Side-chain replacements in a minibinder for a YqgE/AlgH family protein

The target is a YqgE/AlgH family protein from Rubritalea, or possibly one domain of it.

Target sequence: MQVPNNQVPEHKLSNNLLIADPSLLDGCFNRSVIFMLEHVPDQGSTGLILNHPTGKSVGQLISSDAFSKLAHLPVSYGGPVESDQLHFAIFEWTNNSLNCHTRISSEQAAAAMQQPGKLVRAFAGHSGWTPGQLHEELEKHAWVTDYSRQATLSHLLDENFWAESLQKISPFHHVLSLTPENPFLN

Starting binder sequence: MSDYAFGILQDFFPEDPDDAERAVREMREIVERYQEAFPGSAFARALQSLFDRLVAYRRRRRR

All structures and effects described here were predicted by computer rather than measured.

Design 1. The binder with F38V/L47M was predicted to be comparable to the starting design, the initial running best. In the binder's loop, Phe38 had touched target Ser23, Leu25, Pro183 and Phe184, whereas the smaller valine reached only Pro183 and Phe184. In helix 3, Met47 traded the leucine's contact with target Leu176 for Phe172 and Val175. Binder Arg33 and Tyr34 lost their polar bonds to target Asp21. Gains and losses may have cancelled, and neither replacement was kept.

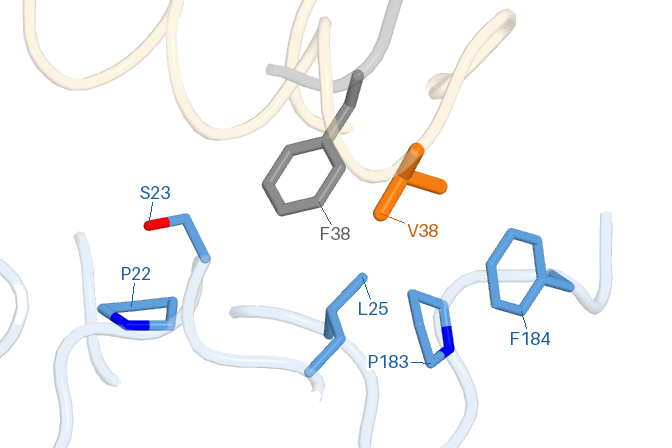
F38V near target Ser23, Leu25, Pro183 and Phe184, with the old side chain gray, the new one orange and target residues blue. These views use one predicted model apiece and draw its polar contacts as dashes; the text follows the consensus of the predictions, so the two can differ.

Design 2. Computed against the running best, R22E/A37L was positive for binding. Both positions lay in binder helix 2. Arg22 had grazed target Gln2, and the glutamate found no steady partner. Ala37 had made no lasting contact, while the longer leucine brushed target Ser23 and Phe184, perhaps adding cover at the interface edge. Such light contacts did not clearly explain the gain. The pair was carried forward as the running best.

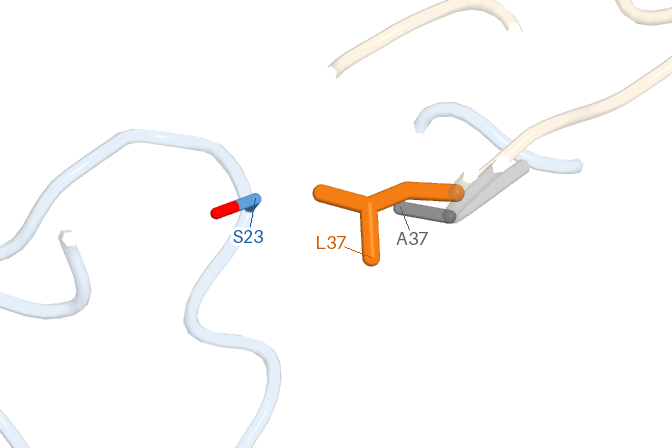
A37L beside target Ser23.

Design 3. When introduced into this binder, E29T/G40A had essentially no effect on predicted binding. Position 29 in helix 2 stayed clear of the target as either residue. In the loop, Gly40 had only skimmed target Asn186, and Ala40 formed a backbone hydrogen bond to it. That bond came with no net benefit, and the pair was dropped.

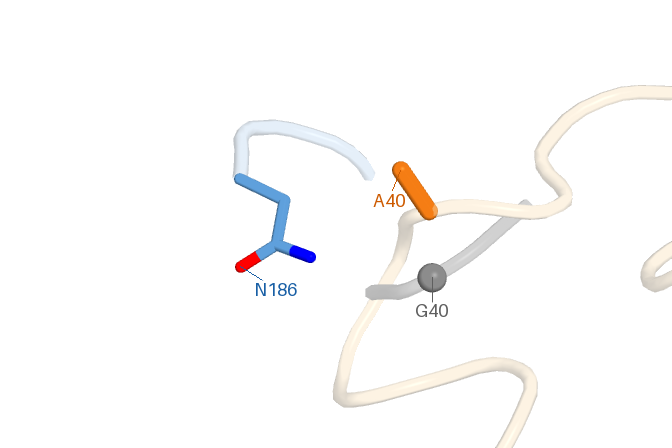
G40A beside target Asn186.

Design 4. With F12Y/F38L, predicted binding deteriorated versus the running best. In binder helix 1, Tyr12 kept the phenylalanine's contact with target Pro171 and added a backbone hydrogen bond with target Met1. Leu38 held target Pro183 and Phe184 but gave up Ser23 and Leu25. Poorer filling of that patch was a possible cause, though the replacements were not separated. Both were discarded.

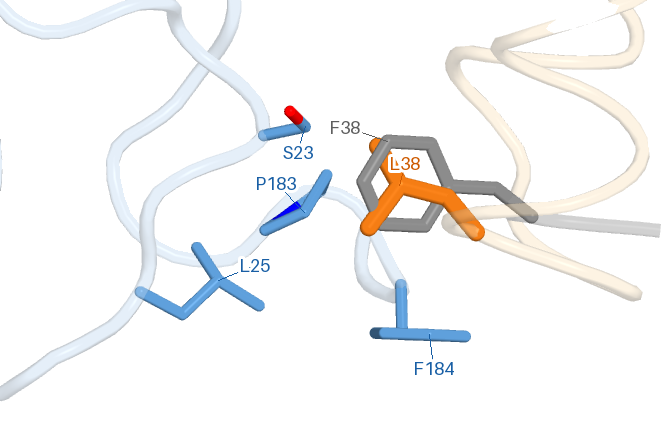
F38L among target Ser23, Leu25, Pro183 and Phe184.

Design 5. After F38Y, the predicted affinity for the target was lower. Tyrosine preserved the ring and its contacts with target Ser23, Pro183 and Phe184, but lost Leu25. The added hydroxyl made no hydrogen bond to the target and probably suited this largely nonpolar patch poorly. Binder Phe38 stayed.

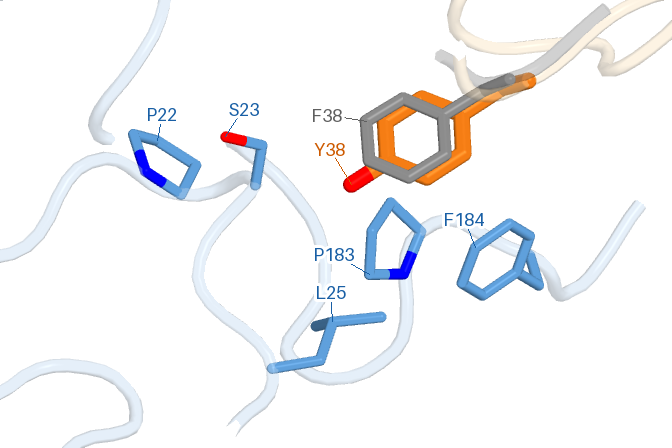
F38Y among target Ser23, Leu25, Pro183 and Phe184.

Design 6. The binder with F38M was a weaker predicted hit than the running best. Methionine touched target Ser23 and Pro183 but let go of Leu25 and Phe184, and the salt bridge from binder Arg33 to target Asp21 also disappeared. Hydrophobicity alone was apparently insufficient here, and a slender, flexible chain may have filled the space less well than the ring. The replacement was not kept.

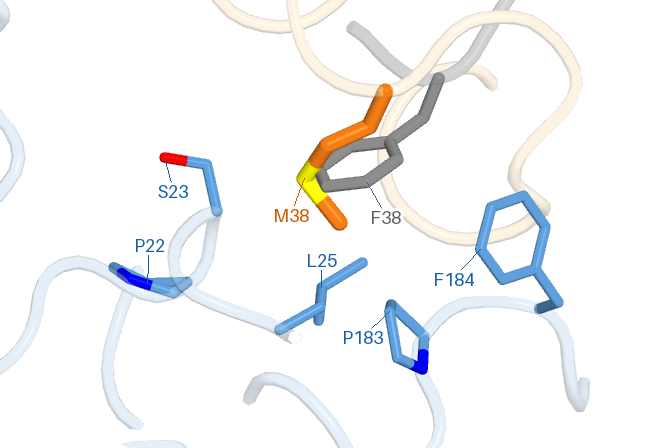
F38M among target Ser23, Leu25, Pro183 and Phe184.

Design 7. Computed against the running best, F13Y/R33E was strongly negative for binding. Binder Phe13, in a loop, had made no steady target contact, whereas Arg33 in helix 2 had paired with target Asp21 and leaned against His141. The variant could not be placed reliably on the target, so its contacts were unknown. Putting a negative charge near Asp21 was a plausible cause, but the tyrosine could not be excluded. The pair was dropped.

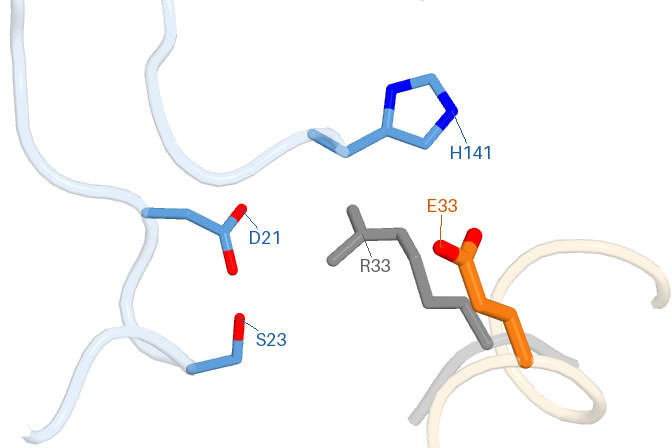
R33E with target Asp21, Ser23 and His141.

Design 8. Introducing A23V/F38L improved predicted binding to the target. In binder helix 2, Ala23 had made no steady contact, but the larger valine reached target Phe172, as binder Phe12 now did too. Leu38 this time retained all of the phenylalanine's partners, target Ser23, Leu25, Pro183 and Phe184. Better enclosure of Phe172 may have helped, although neither replacement was tested alone. The gain came despite losing the salt bridge from binder Arg33 to target Asp21. This design became the running best.

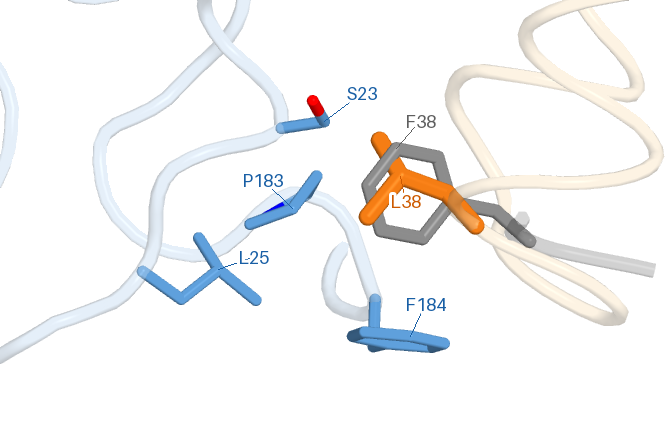
F38L with target Ser23, Leu25, Pro183 and Phe184.

Design 9. With F12L/R33H, modelled binding deteriorated sharply versus the running best. Binder Leu12 still touched target Pro171 and Phe172 but lost the phenylalanine's contact with target Met1, and binder Val23 slipped away from Phe172. His33 lay against target His141, as the arginine had. These modest changes did not fully explain so large a fall, which could have reflected losing the ring, the positive charge or both. Neither replacement was retained.

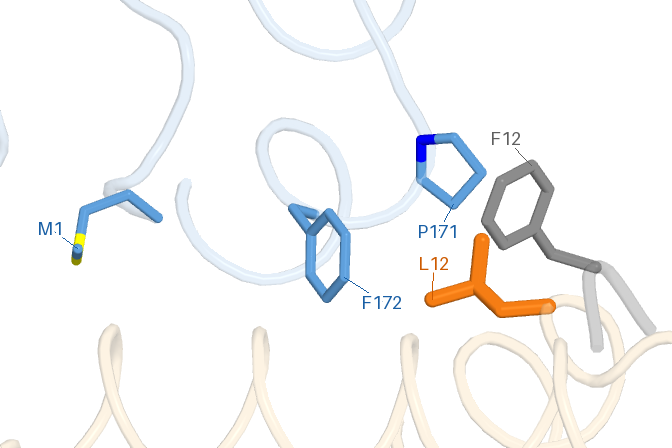
F12L near target Met1, Pro171 and Phe172.

Design 10. After R33D/P39Q, the expected affinity was much lower. The short, acidic Asp33 lost the arginine's contact with target His141, while loop position 39 only grazed target Phe184 as either residue. An acid near target Asp21 may again have been unfavorable, but removing proline could also have loosened the binder's loop. The running best was unchanged.

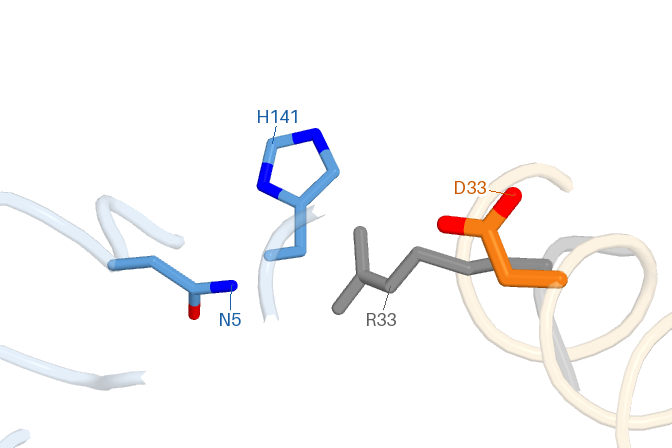
R33D with target Asn5 and His141.

Design 11. The binder with E29R was a stronger predicted hit than the running best. Glu29 in helix 2 had lightly touched target Gln2, and the arginine brushed both Gln2 and target Met1. This small change did not account well for the gain. Arginine's reach or its broad guanidinium group may have suited the start of the target chain. E29R joined the running best.

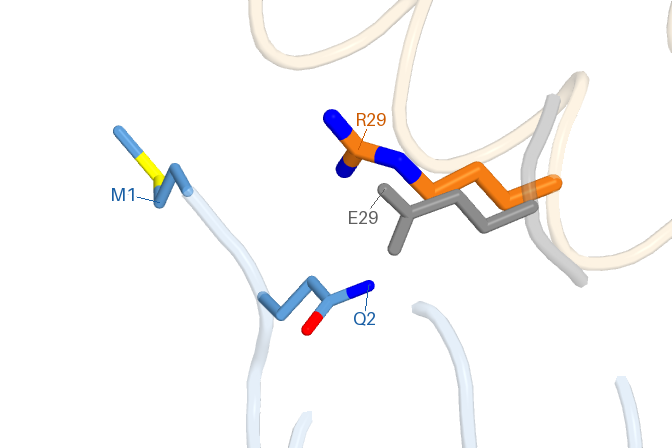
E29R beside target Met1 and Gln2.

Design 12. Computed against the running best, I8L/L38V was heavily negative for binding. In binder helix 1, Ile8 had spanned target Pro171, His174 and Val175, and the differently branched leucine missed Pro171. Val38 kept target Pro183 and Phe184 but lost Ser23. Nearby, binder Ser41 left target Phe184, and binder Ala42 lost its backbone hydrogen bond with target Pro183. Valine had been tolerated in design 1, which cast some suspicion on I8L, but the background differed. Both were discarded.

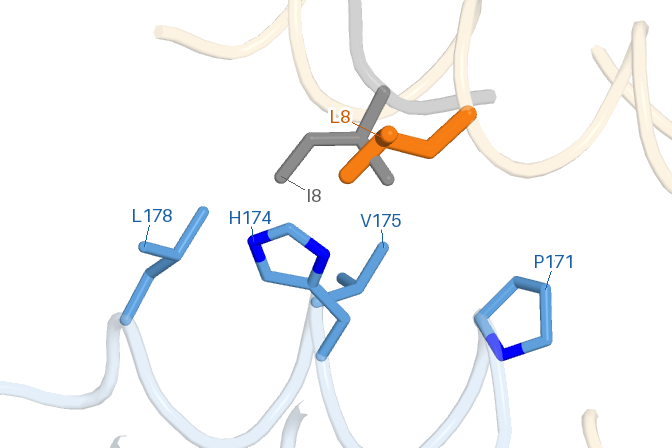
I8L against target Pro171, His174, Val175 and Leu178.

Design 13. When introduced, L38I/F43V left predicted binding about the same. Ile38 exchanged target Ser23 for Leu25 and held Pro183 and Phe184. In binder helix 3, Val43 lost the ring's contact with target Leu176, gained Pro180, and kept Thr179 and Pro183, including the backbone hydrogen bond to Pro183. The patch seemed to accept this other combination of nonpolar shapes, but the pair was not adopted.

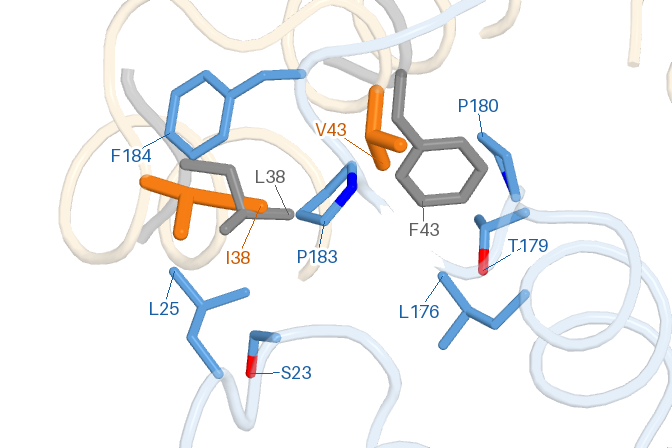
L38I and F43V near target Ser23, Leu25, Leu176, Thr179, Pro180, Pro183 and Phe184.

Design 14. With R29K, computed binding deteriorated versus the running best. Lysine lost the arginine's light contacts with target Met1 and Gln2, and binder Met1 came away from target Leu178. Because both side chains are positive, charge alone was unlikely to explain the preference, and arginine's length or guanidinium group probably mattered. Binder Arg29 remained.

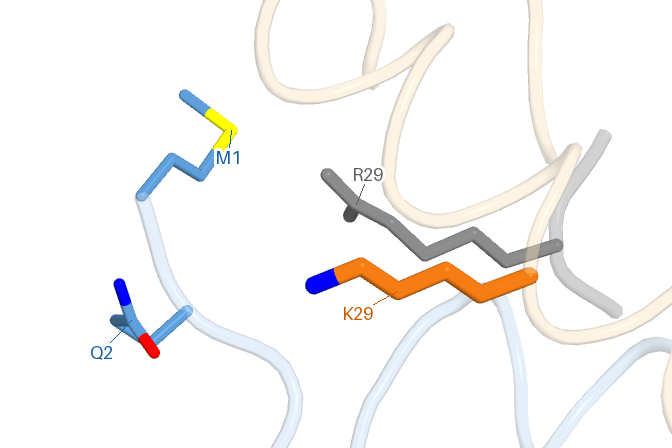
R29K beside target Met1 and Gln2.

Design 15. After G7Q/F12Y, the predicted affinity was roughly unchanged. Position 7 in binder helix 1 made no steady target contact as glycine or glutamine. Tyr12 preserved the ring's contacts with target Pro171 and Phe172 and also touched target Met1, without evident benefit. The pair was set aside.

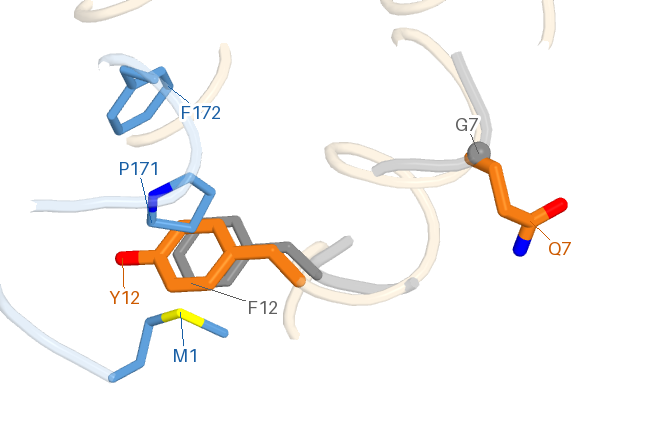
G7Q and F12Y with target Met1, Pro171 and Phe172.

Design 16. The binder with L37A/S41G was a far weaker predicted hit than the running best. Binder Leu37 had rested against target Ser23, whereas alanine only skimmed Ser23 and Phe184. In the loop, Gly41 lost the serine's contact with target Phe184. Trimming both side chains probably uncovered this edge of the interface, and glycine may have made the loop more flexible. Their shares could not be separated, and neither was kept.

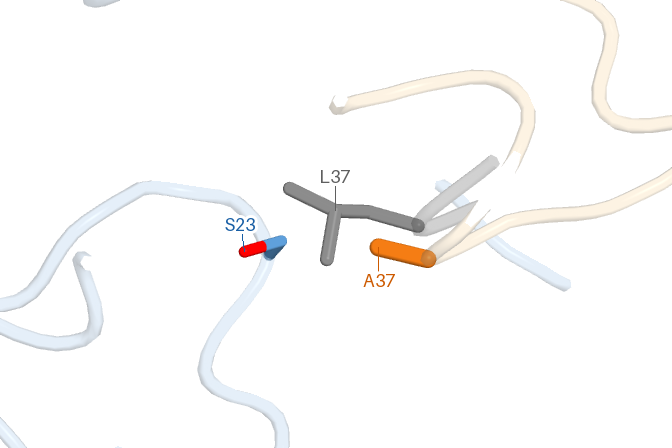
L37A beside target Ser23.

Design 17. Computed against the running best, F12Y alone was flat for binding. Tyrosine touched target Pro171 and Phe172 just as phenylalanine had, although binder Met1 lost target Leu178. The shared ring apparently did the work, with the hydroxyl tolerated in this background. Binder Phe12 was retained.

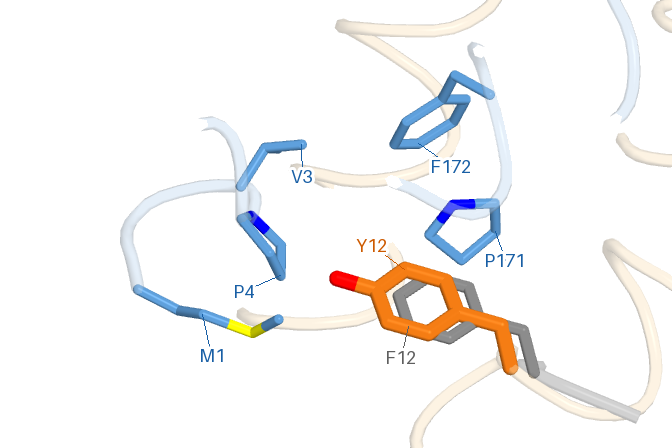
F12Y near target Met1, Pro171 and Phe172.

The best binder overall was design 11, carrying R22E/A23V/E29R/A37L/F38L. Its predicted binding was far better than that of the starting design, and its interface was modelled with confidence.

Final binder sequence: MSDYAFGILQDFFPEDPDDAEEVVREMRRIVERYQELLPGSAFARALQSLFDRLVAYRRRRRR

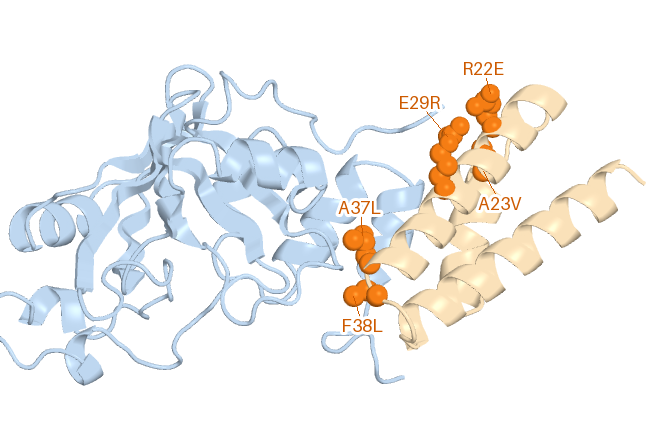
The whole final complex, with the target pale blue, the binder pale orange and side chains that differ from the start as orange spheres.

The predictions favored nonpolar coverage of the target's helical stretch from Pro171 to Leu178. Binder Leu9, Phe12, Val23, Met27 and Ile30 surrounded target Phe172, while Ile8, Leu9 and Leu50 covered Val175, and binder Met1 and Tyr4 met Leu178. Position 12 accepted phenylalanine or tyrosine in the final background. Leucine at 8 or 12 appeared only in much poorer designs, each with a second replacement.

At the patch formed by target Ser23, Pro183 and Phe184, the predictions favored binder Leu37, a well-fitting hydrophobe at 38 and Ser41, with backbone hydrogen bonds from binder residues 42 and 43 to Pro183. Leucine or phenylalanine served at 38, and isoleucine did alongside Val43. Tyrosine and methionine at 38 were disfavored, as was shrinking 37 and 41 together.

Among polar positions, the final model had binder Tyr34 hydrogen-bonded to target Asp21 and binder Glu22 to the backbone of target Met1. Arginine was favored over glutamate or lysine at binder position 29. The predictions also argued for keeping binder Arg33 and avoiding acids there: every design that replaced it fared much worse, although it was never changed alone and its salt bridge was absent from the final model.